Interviewer: The target is a Kelch repeat protein from Tigriopus californicus.

Target sequence: MIIGGRETGYVKSTNVEVIDMANEKHCPNQSSLPTLRYGMHAFILGSKLLILGGIGNYQDITSYNYENHLWESIGSIAADRSDYSVARIQDSWILILGGYFGSGITNTTLVFNANGSIIPGPDLPEPNEGFCACGLDDNHIFITGGVDLSSQTLRTTYVLDWSTQQWTNLDPMVLTRHYVECGTFLGTNQELNILVVGGLDSRVIVDPNTEIFNWPQRTWRAGPDFVYPEIFLNRMTSFDGKLFVFGGFDDVSSTFLSSIHTFIPGNESWVRFPLDMKIARRDFAIVKIPEGIVDC

Starting minibinder: MTRAELKAEVARIAEADPEFRAVAFYIRRGQNPQDGLPPEILARVYARYPASLVDAHIRENGLDPEQVRRDMEERLAQ

Backbone model:
């Protein structure tokens, strides 16, 4: 499910579309968001599909109702939060990490559990927004990039140990990257890797335009070049052991993208997915939904 | 000035000037700097750098530089 964001001409969107990745087809039209929203994420918590905060509705918690196919406001957070990152841990927990909170970039985090409780999580090592986060396993959350309180683009990398609630500094990326996306994949040796795609660097350095962190070795290397070296505000998800890059903005051509590209772990190559999104967009939410939630 | 030259010049200034960097940060997200910064910060940026440069960066990121300046002037008058 692909939700909201900004479209060509910087137009704020309420549009919602769904792609059946297995059958490479668009699903029927979905109900629009009740409000314009971007700079947020969507996630599954328990049986619920949720959207939290974002630009345009900073405090709202919105749920997709699976029975009537409508969006419902189900609550609010104490203060606005946008450009945060999201990670899942142990299928039971969603971390909402950093972002723009109230009047500034925050180091705070929220822990959502499947029973609906929302509690403070472990503070980030530094205030950060526009970074990527991903769960590595049942105990580790990886973060990299973003921007700090001085509006400096970051290349810093950290991992959270969930059992100790402690962040550890890892080796930094080669490039600083803001509005960056990442995802996990298994290498041919079954080692866990994190692919990092695009993002803005304030110095306009584009090489390497993707980077790979090897989790067991704790080392960075250059990844395969992506077709858009200055891509940002795209979204990534995994499906069928592959990573997919959806839309975003190509800063070279000033173009909103509708394209989808597949990262193939077996040979570390990029292939254009044979289907585009219906709408070129950036800064949208993306989430994998259970089969049968939407009639395809 | 080409788009590439604009990006390079904005990057050079943002590295050296924290106030310009903060303003440029809001503009890159397509957001009016008035939404998160005191109007005096943007006013100092316009005083230090050519308006043609600042306006070009605003326009390149989907904002209206005349509206941004008008909002700044209105808030300064308060």
């Amino acid at each position: 499910m692909i939700i909201g964001g900004r479209e060509t001409g910087y137009v704020k969107s309420t549009n919602v579309e769904v792609i059946d990745m297995a059958n490479e087809k668009h699903c029927p039209n979905q109900s629009s968001l009740p409000t314009l929203r971007y700079g947020m994420h969507a996630f599954i918590l328990g049986s619920k599909l949720l959207i939290l905060g974002g630009i345009g509705n900073y405090q709202d918690i919105t749920s997709y109702n699976y029975e009537n196919h409508l969006w419902e406001s189900i609550g609010s957070i104490a203060a606005d939060r946008s450009d945060y990152s999201v990670a899942r841990i142990q299928d039971s927990w969603i971390l909402i990490l950093g972002g723009y909170f109230g009047s500034g970039i925050t180091n705070t985090t929220l822990v959502f559990n499947a029973n609906g409780s929302i509690i403070p999580g472990p503070d980030l090592p530094e205030p950060n927004e526009g970074f990527c986060a991903c769960g590595l396993d049942d105990n580790h959350i990886f973060i990299t990039g973003g921007v700090d309180l001085s509006s400096q683009t970051l290349r810093t990398t950290y991992v959270l140990d969930w059992s100790t609630q402690q962040w550890t500094n890892l080796d930094p990326m080669v490039l600083t990257r803001h509005y960056v996306e990442c995802g996990t994949f298994l290498g041919t040796n079954q080692e866990l890797n994190i692919l990092v795609v695009g993002g803005l660097d304030s110095r306009v350095i584009v090489d390497p335009n993707t980077e790979i962190f090897n989790w067991p070795q704790r080392t960075w290397r250059a990844g395969p070049d992506f077709v858009y070296p200055e891509i940002f505000l795209n979204r990534m998800t995994s499906f069928d052991g592959k990573l997919f890059v959806f839309g975003g903005f190509d800063d070279v051509s000033s173009t909103f993208l509708s394209s989808i590209h597949t990262f193939i772990p077996g040979n570390e190559s990029w292939v254009r997915f044979p289907l585009d999104m219906k709408i070129a967009r950036r800064d949208f939410a993306i989430v994998k939904i259970p089969e049968g939630i939407v009639d395809c | 000035m080409t788009r590439a030259e604009l990006k390079a010049e904005v990057a050079r200034i943002a590295e050296a000037d924290p106030e310009f960097r903060a303003v440029a940060f809001y503009i890159r997200r397509g957001q009016n700097p008035q939404d998160g910064l005191p109007p005096e910060i943007l006013a100092r940026v316009y005083a230090r750098y050519p308006a043609s440069l600042v306006d070009a960066h605003i326009r390149e990121n989907g904002l209206d530089p005349e509206q941004v300046r008008r909002d700044m002037e209105e808030r300064l008058a308060q």

Designer: All structures and binding effects here are computed, and none has been checked by experiment.

Interviewer: Does the binder substitution Glu15Ala, together with Arg28Asn, improve binding?

Designer: No, predicted binding is worse. Charges are removed from helices 1 and 2, but neither this design nor the start has a reliable pose, so contacts cannot explain it. The start remains the reference.

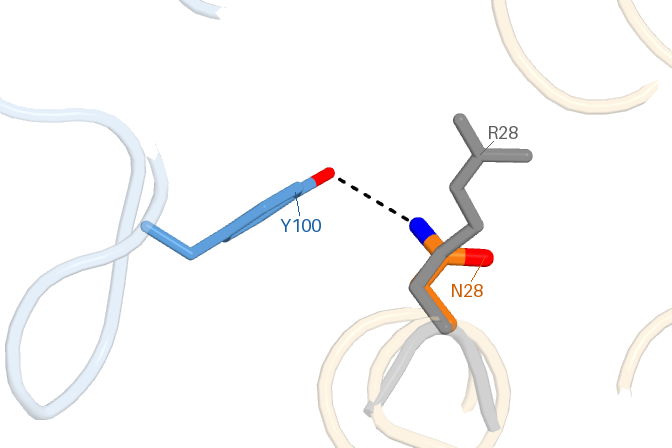
Arg28Asn near target Tyr100, with the old binder overlaid on the new pose; old side chains are gray, new ones orange and target residues blue. Each close-up shows one of several predicted models, with close polar atoms joined by dashes; the discussion ignores those that don't recur across predictions.

Interviewer: If Tyr26Phe and Gly30Glu were made, would binding suffer?

Designer: Yes, it is expected to. Helix 2 loses a hydroxyl and the following loop gains an acid, but the placement stays too uncertain to say why that hurts.

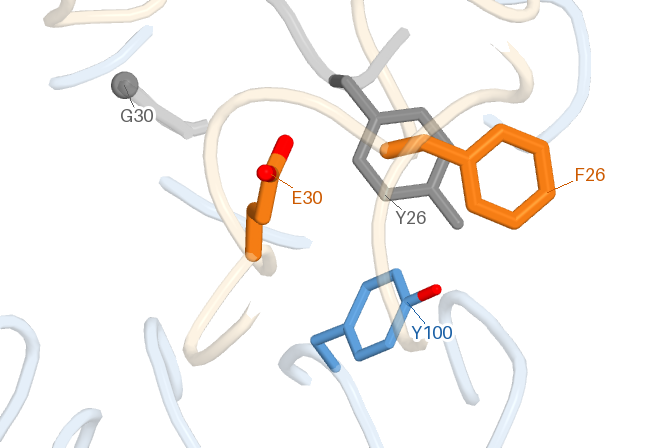
Tyr26Phe and Gly30Glu near target Tyr100, with the old binder overlaid on the new pose.

Interviewer: After Arg3Pro and Phe25Trp, does binding go down?

Designer: Yes, in the model it does. Helix 1 gains a proline and helix 2 a larger ring, again without a trustworthy pose to interpret.

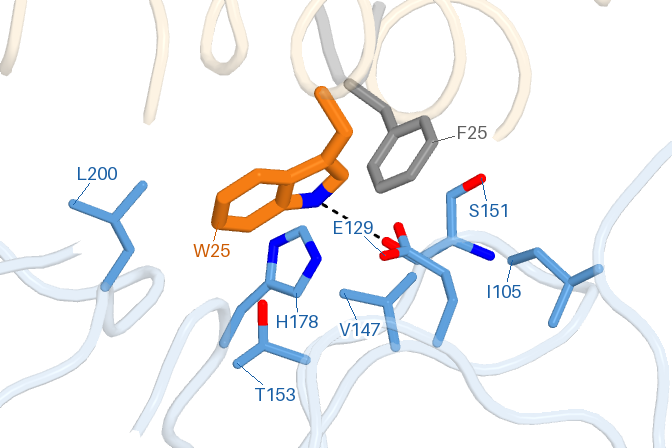
Phe25Trp with target Glu129, Val147, His178 and Leu200.

Interviewer: How would you rate Arg3His with Phe25Tyr: positive, negative or null for affinity?

Designer: Null, by the prediction, although contacts now appear. Binder His3 hydrogen-bonds to target Ser254 and the Asp251 backbone. Binder Tyr25 hydrogen-bonds to target Glu129 and rests against Val147, Ser151 and His178. These bring no clear advantage, so the reference stands.

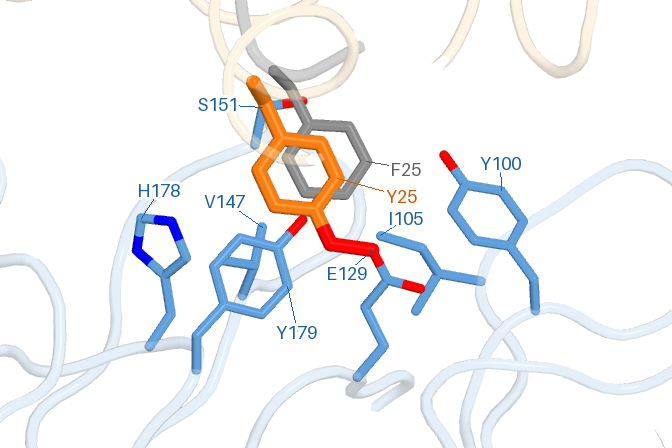
Phe25Tyr with target Glu129, Val147, Ser151 and His178.

Interviewer: Do Arg21Glu and Phe25Trp improve binding?

Designer: No, computed binding is worse. Both designs containing Trp25 fall behind, but each has another substitution and no dependable pose, so the cause is unclear.

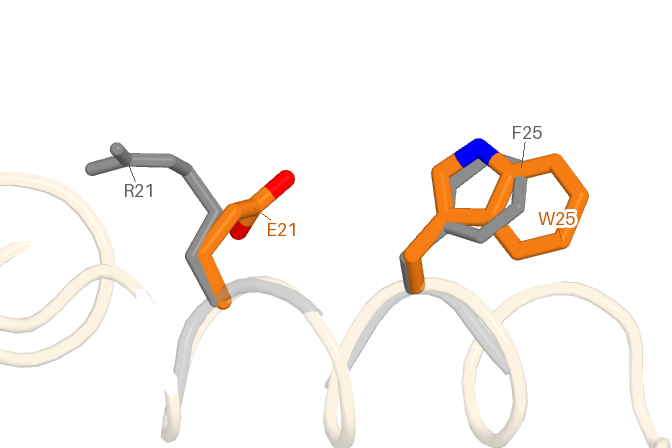
Arg21Glu and Phe25Trp, with the old binder overlaid on the new pose and no target residue close enough to draw.

Interviewer: If Asn61Val and Gly62Leu were made, would binding suffer?

Designer: No, predicted binding improves greatly, and a defined pose emerges where the start has none. Binder Val61, in helix 4, lies against target Tyr10, while Leu62 in the next loop covers target Gly9 and Tyr10. Nonpolar side chains plausibly suit that aromatic ring and the exposed backbone beside it. Both carry forward into the new reference.

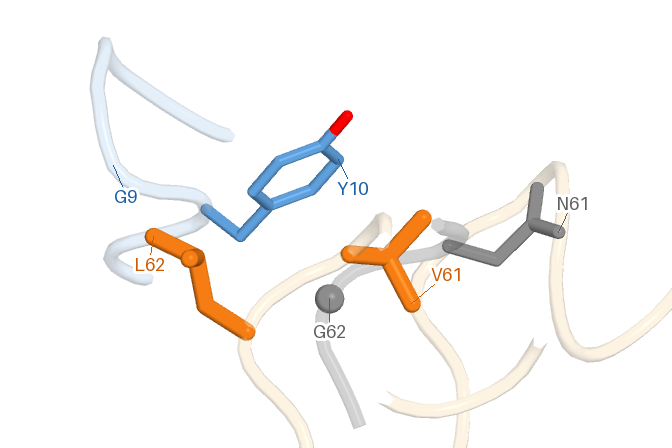
Asn61Val and Gly62Leu with target Gly9 and Tyr10.

Interviewer: After Pro18Val and Arg21Pro, does binding go down?

Designer: Yes, sharply in the prediction, and the pose becomes unreliable. Binder Pro18 only grazes the target, but Arg21 hydrogen-bonds to target Gln152 and the Ser151 backbone and leans on Ser202. Proline cannot donate those bonds and may distort helix 2, though Val18 could also contribute.

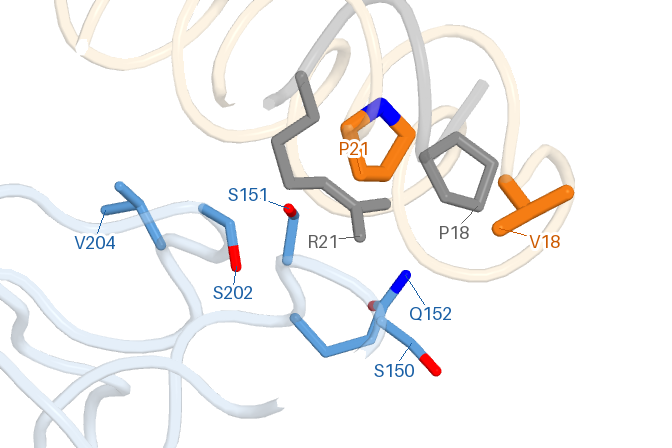
Pro18Val and Arg21Pro with target Ser150, Ser151, Gln152 and Ser202.

Interviewer: How would you rate Ala11Phe with Glu60Asp?

Designer: Strongly negative for predicted affinity, with no settled pose. In the reference, Ala11 in helix 1 fits against target Arg203 and Ile205, where a phenyl ring may lack room. Binder Glu60 only brushes target Tyr10, making crowding at position 11 the likelier explanation.

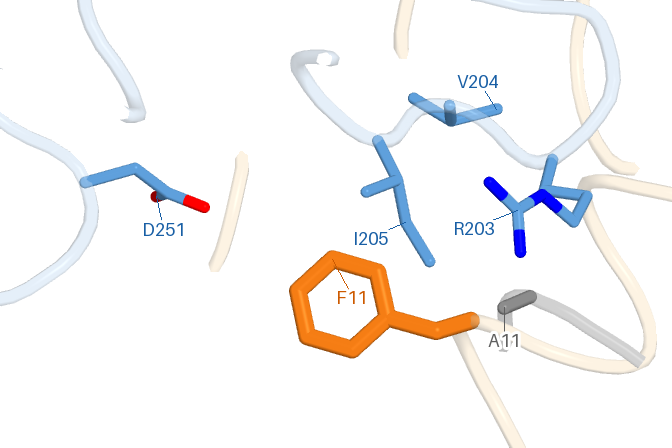
Ala11Phe with target Arg203 and Ile205, overlaid on the reference pose.

Interviewer: Do Arg21Trp and Ala22Ile improve binding?

Designer: No, modelled binding is far worse, and the placement turns uncertain. Tryptophan is a poor match for binder Arg21's flexible reach to target Ser151 and Gln152. Isoleucine also adds bulk where binder Ala22 skims Ser151. Either could be responsible.

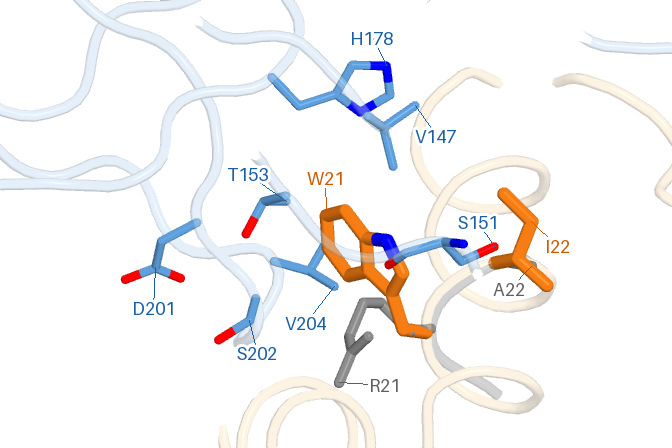
Arg21Trp and Ala22Ile with target Ser151, Thr153 and Ser202, overlaid on the reference pose.

Interviewer: If Glu15Gln and Arg29Trp were made, would binding suffer?

Designer: Yes, severely according to the model, which no longer places the binder with confidence. The reference's Arg29, in helix 2, forms salt bridges with target Asp83 and Asp283, hydrogen-bonds to Tyr179 and touches Leu233. Tryptophan has no charge to offer those acids, which probably matters more than altering binder Glu15 where it rests on target Arg203.

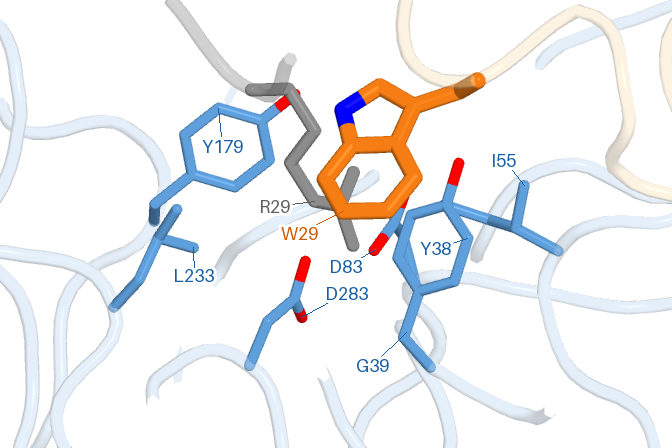
Arg29Trp with target Asp83, Tyr179, Leu233 and Asp283, overlaid on the reference pose.

Interviewer: After Ala14Leu and Gly36Ile, does binding go down?

Designer: Yes, the computed drop is large, and no reliable pose remains. Binder Ala14 sits against target Arg203, and the backbone of loop residue Gly36 hydrogen-bonds to target Tyr100. Leucine may crowd helix 1's contact, or isoleucine may prevent a loop shape that glycine allows.

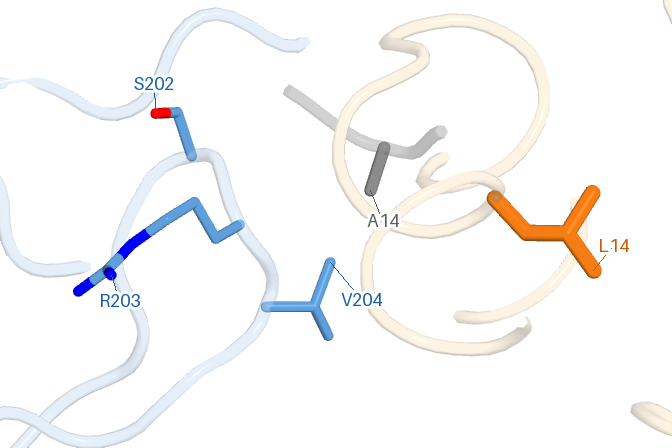
Ala14Leu with target Ser202, Arg203 and Val204, overlaid on the reference pose.

Interviewer: How would you rate Phe25Tyr with Gln31Glu?

Designer: Negative in the prediction, despite added polar contacts. Binder Phe25 nestles among target Thr153, His178, Leu200 and Val204. Tyrosine keeps most of that and hydrogen-bonds to Thr153 and the Asp201 backbone. Binder Glu31 keeps glutamine's contact with target Ile55, adding a salt bridge to Arg6 and a hydrogen bond to Tyr38. The contacts don't explain the decline, though stripping water from the new polar groups may cost more than they return.

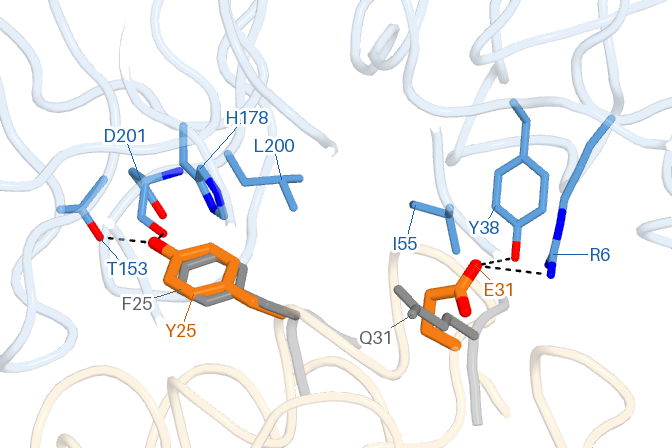
Phe25Tyr and Gln31Glu with target Arg6, Tyr38, Ile55, Thr153 and Asp201.

Interviewer: Do Tyr26Arg and Val61Asn improve binding?

Designer: Yes, predicted binding improves, and this becomes the reference. Binder Tyr26 hardly reaches target Tyr100, whereas Arg26 forms a salt bridge with target Glu129. That probably outweighs giving up binder Val61's contact with target Tyr10, since Asn61 makes no lasting contact.

Other contacts shift too. Binder Arg21 gains a hydrogen bond to the target's Ser150 backbone, and Phe25 reaches target Val147. Binder Arg3 loses its salt bridge to target Asp251, and Arg29 loses its hydrogen bond to target Tyr179 and its contact with Leu233.

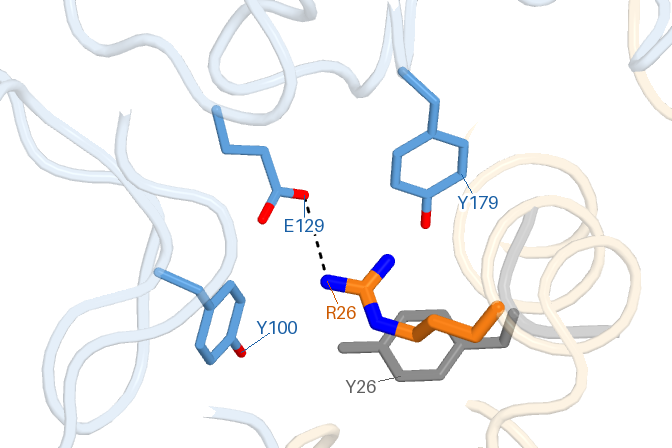
Tyr26Arg with target Tyr100, Glu129 and Tyr179.

Interviewer: If Asp35Glu and Ile41Val were made, would binding suffer?

Designer: No, it is expected to hold steady. Binder Asp35, in a loop, only skirts target Lys12, Tyr38 and Ile55. The longer glutamate forms a salt bridge with Lys12, hydrogen-bonds to Tyr38 and rests on Ile55. Position 41, in helix 3, makes no stable target contact either way. Binder Arg21 and Arg29 gain contacts while Phe25 loses target Val147, so gains and losses may cancel. Neither substitution is kept.

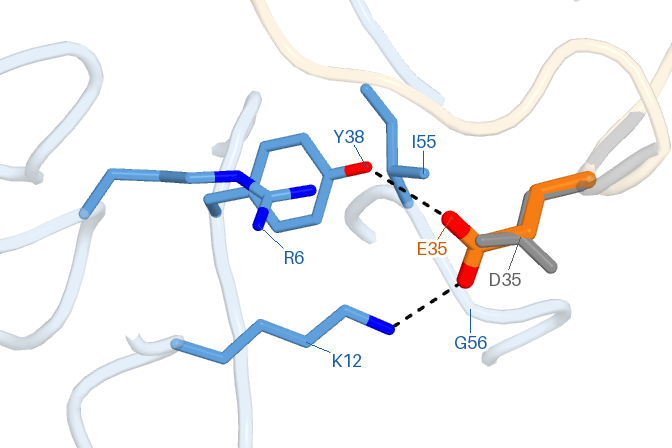
Asp35Glu with target Lys12, Tyr38 and Ile55.

Interviewer: Which design is best overall?

Designer: The one that differs from the start by Tyr26Arg and Gly62Leu, with Asn61 restored. Its predicted binding is far better, and its interface is modelled with confidence.

Final sequence: MTRAELKAEVARIAEADPEFRAVAFRIRRGQNPQDGLPPEILARVYARYPASLVDAHIRENLLDPEQVRRDMEERLAQ

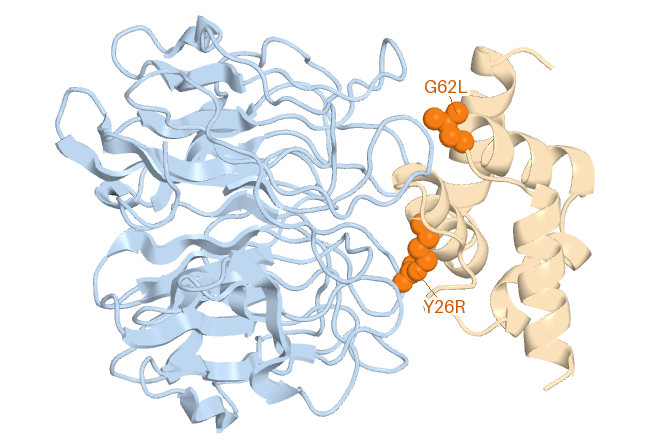
The final complex, with the target pale blue, the binder pale orange and side chains that differ from the start as orange spheres.

Interviewer: What does this target want from a binder?

Designer: The predictions favor positive side chains facing the target's acidic loop residues. Binder Arg26 pairs with target Glu129, Arg29 with Asp83 and Asp283, Arg28 with Asp251, and Lys7 with Glu230 and Asp251. Binder Arg21 supplies hydrogen bonds to the target's Ser150 to Gln152 loop.

They also favor nonpolar packing: binder Phe25 among target Val147, His178, Leu200 and Val204, Leu37 on Tyr100, and Leu62 over Gly9 and Tyr10. Position 61 need not be nonpolar. Small side chains appear to suit binder positions 11 and 14, against target Arg203, as well as 22 and 36.

Because the substitutions come in pairs, individual roles remain inferences. Still, the predictions argue against enlarging those small residues, replacing Arg21 or Arg29, or assuming that an extra hydrogen bond or salt bridge means tighter binding.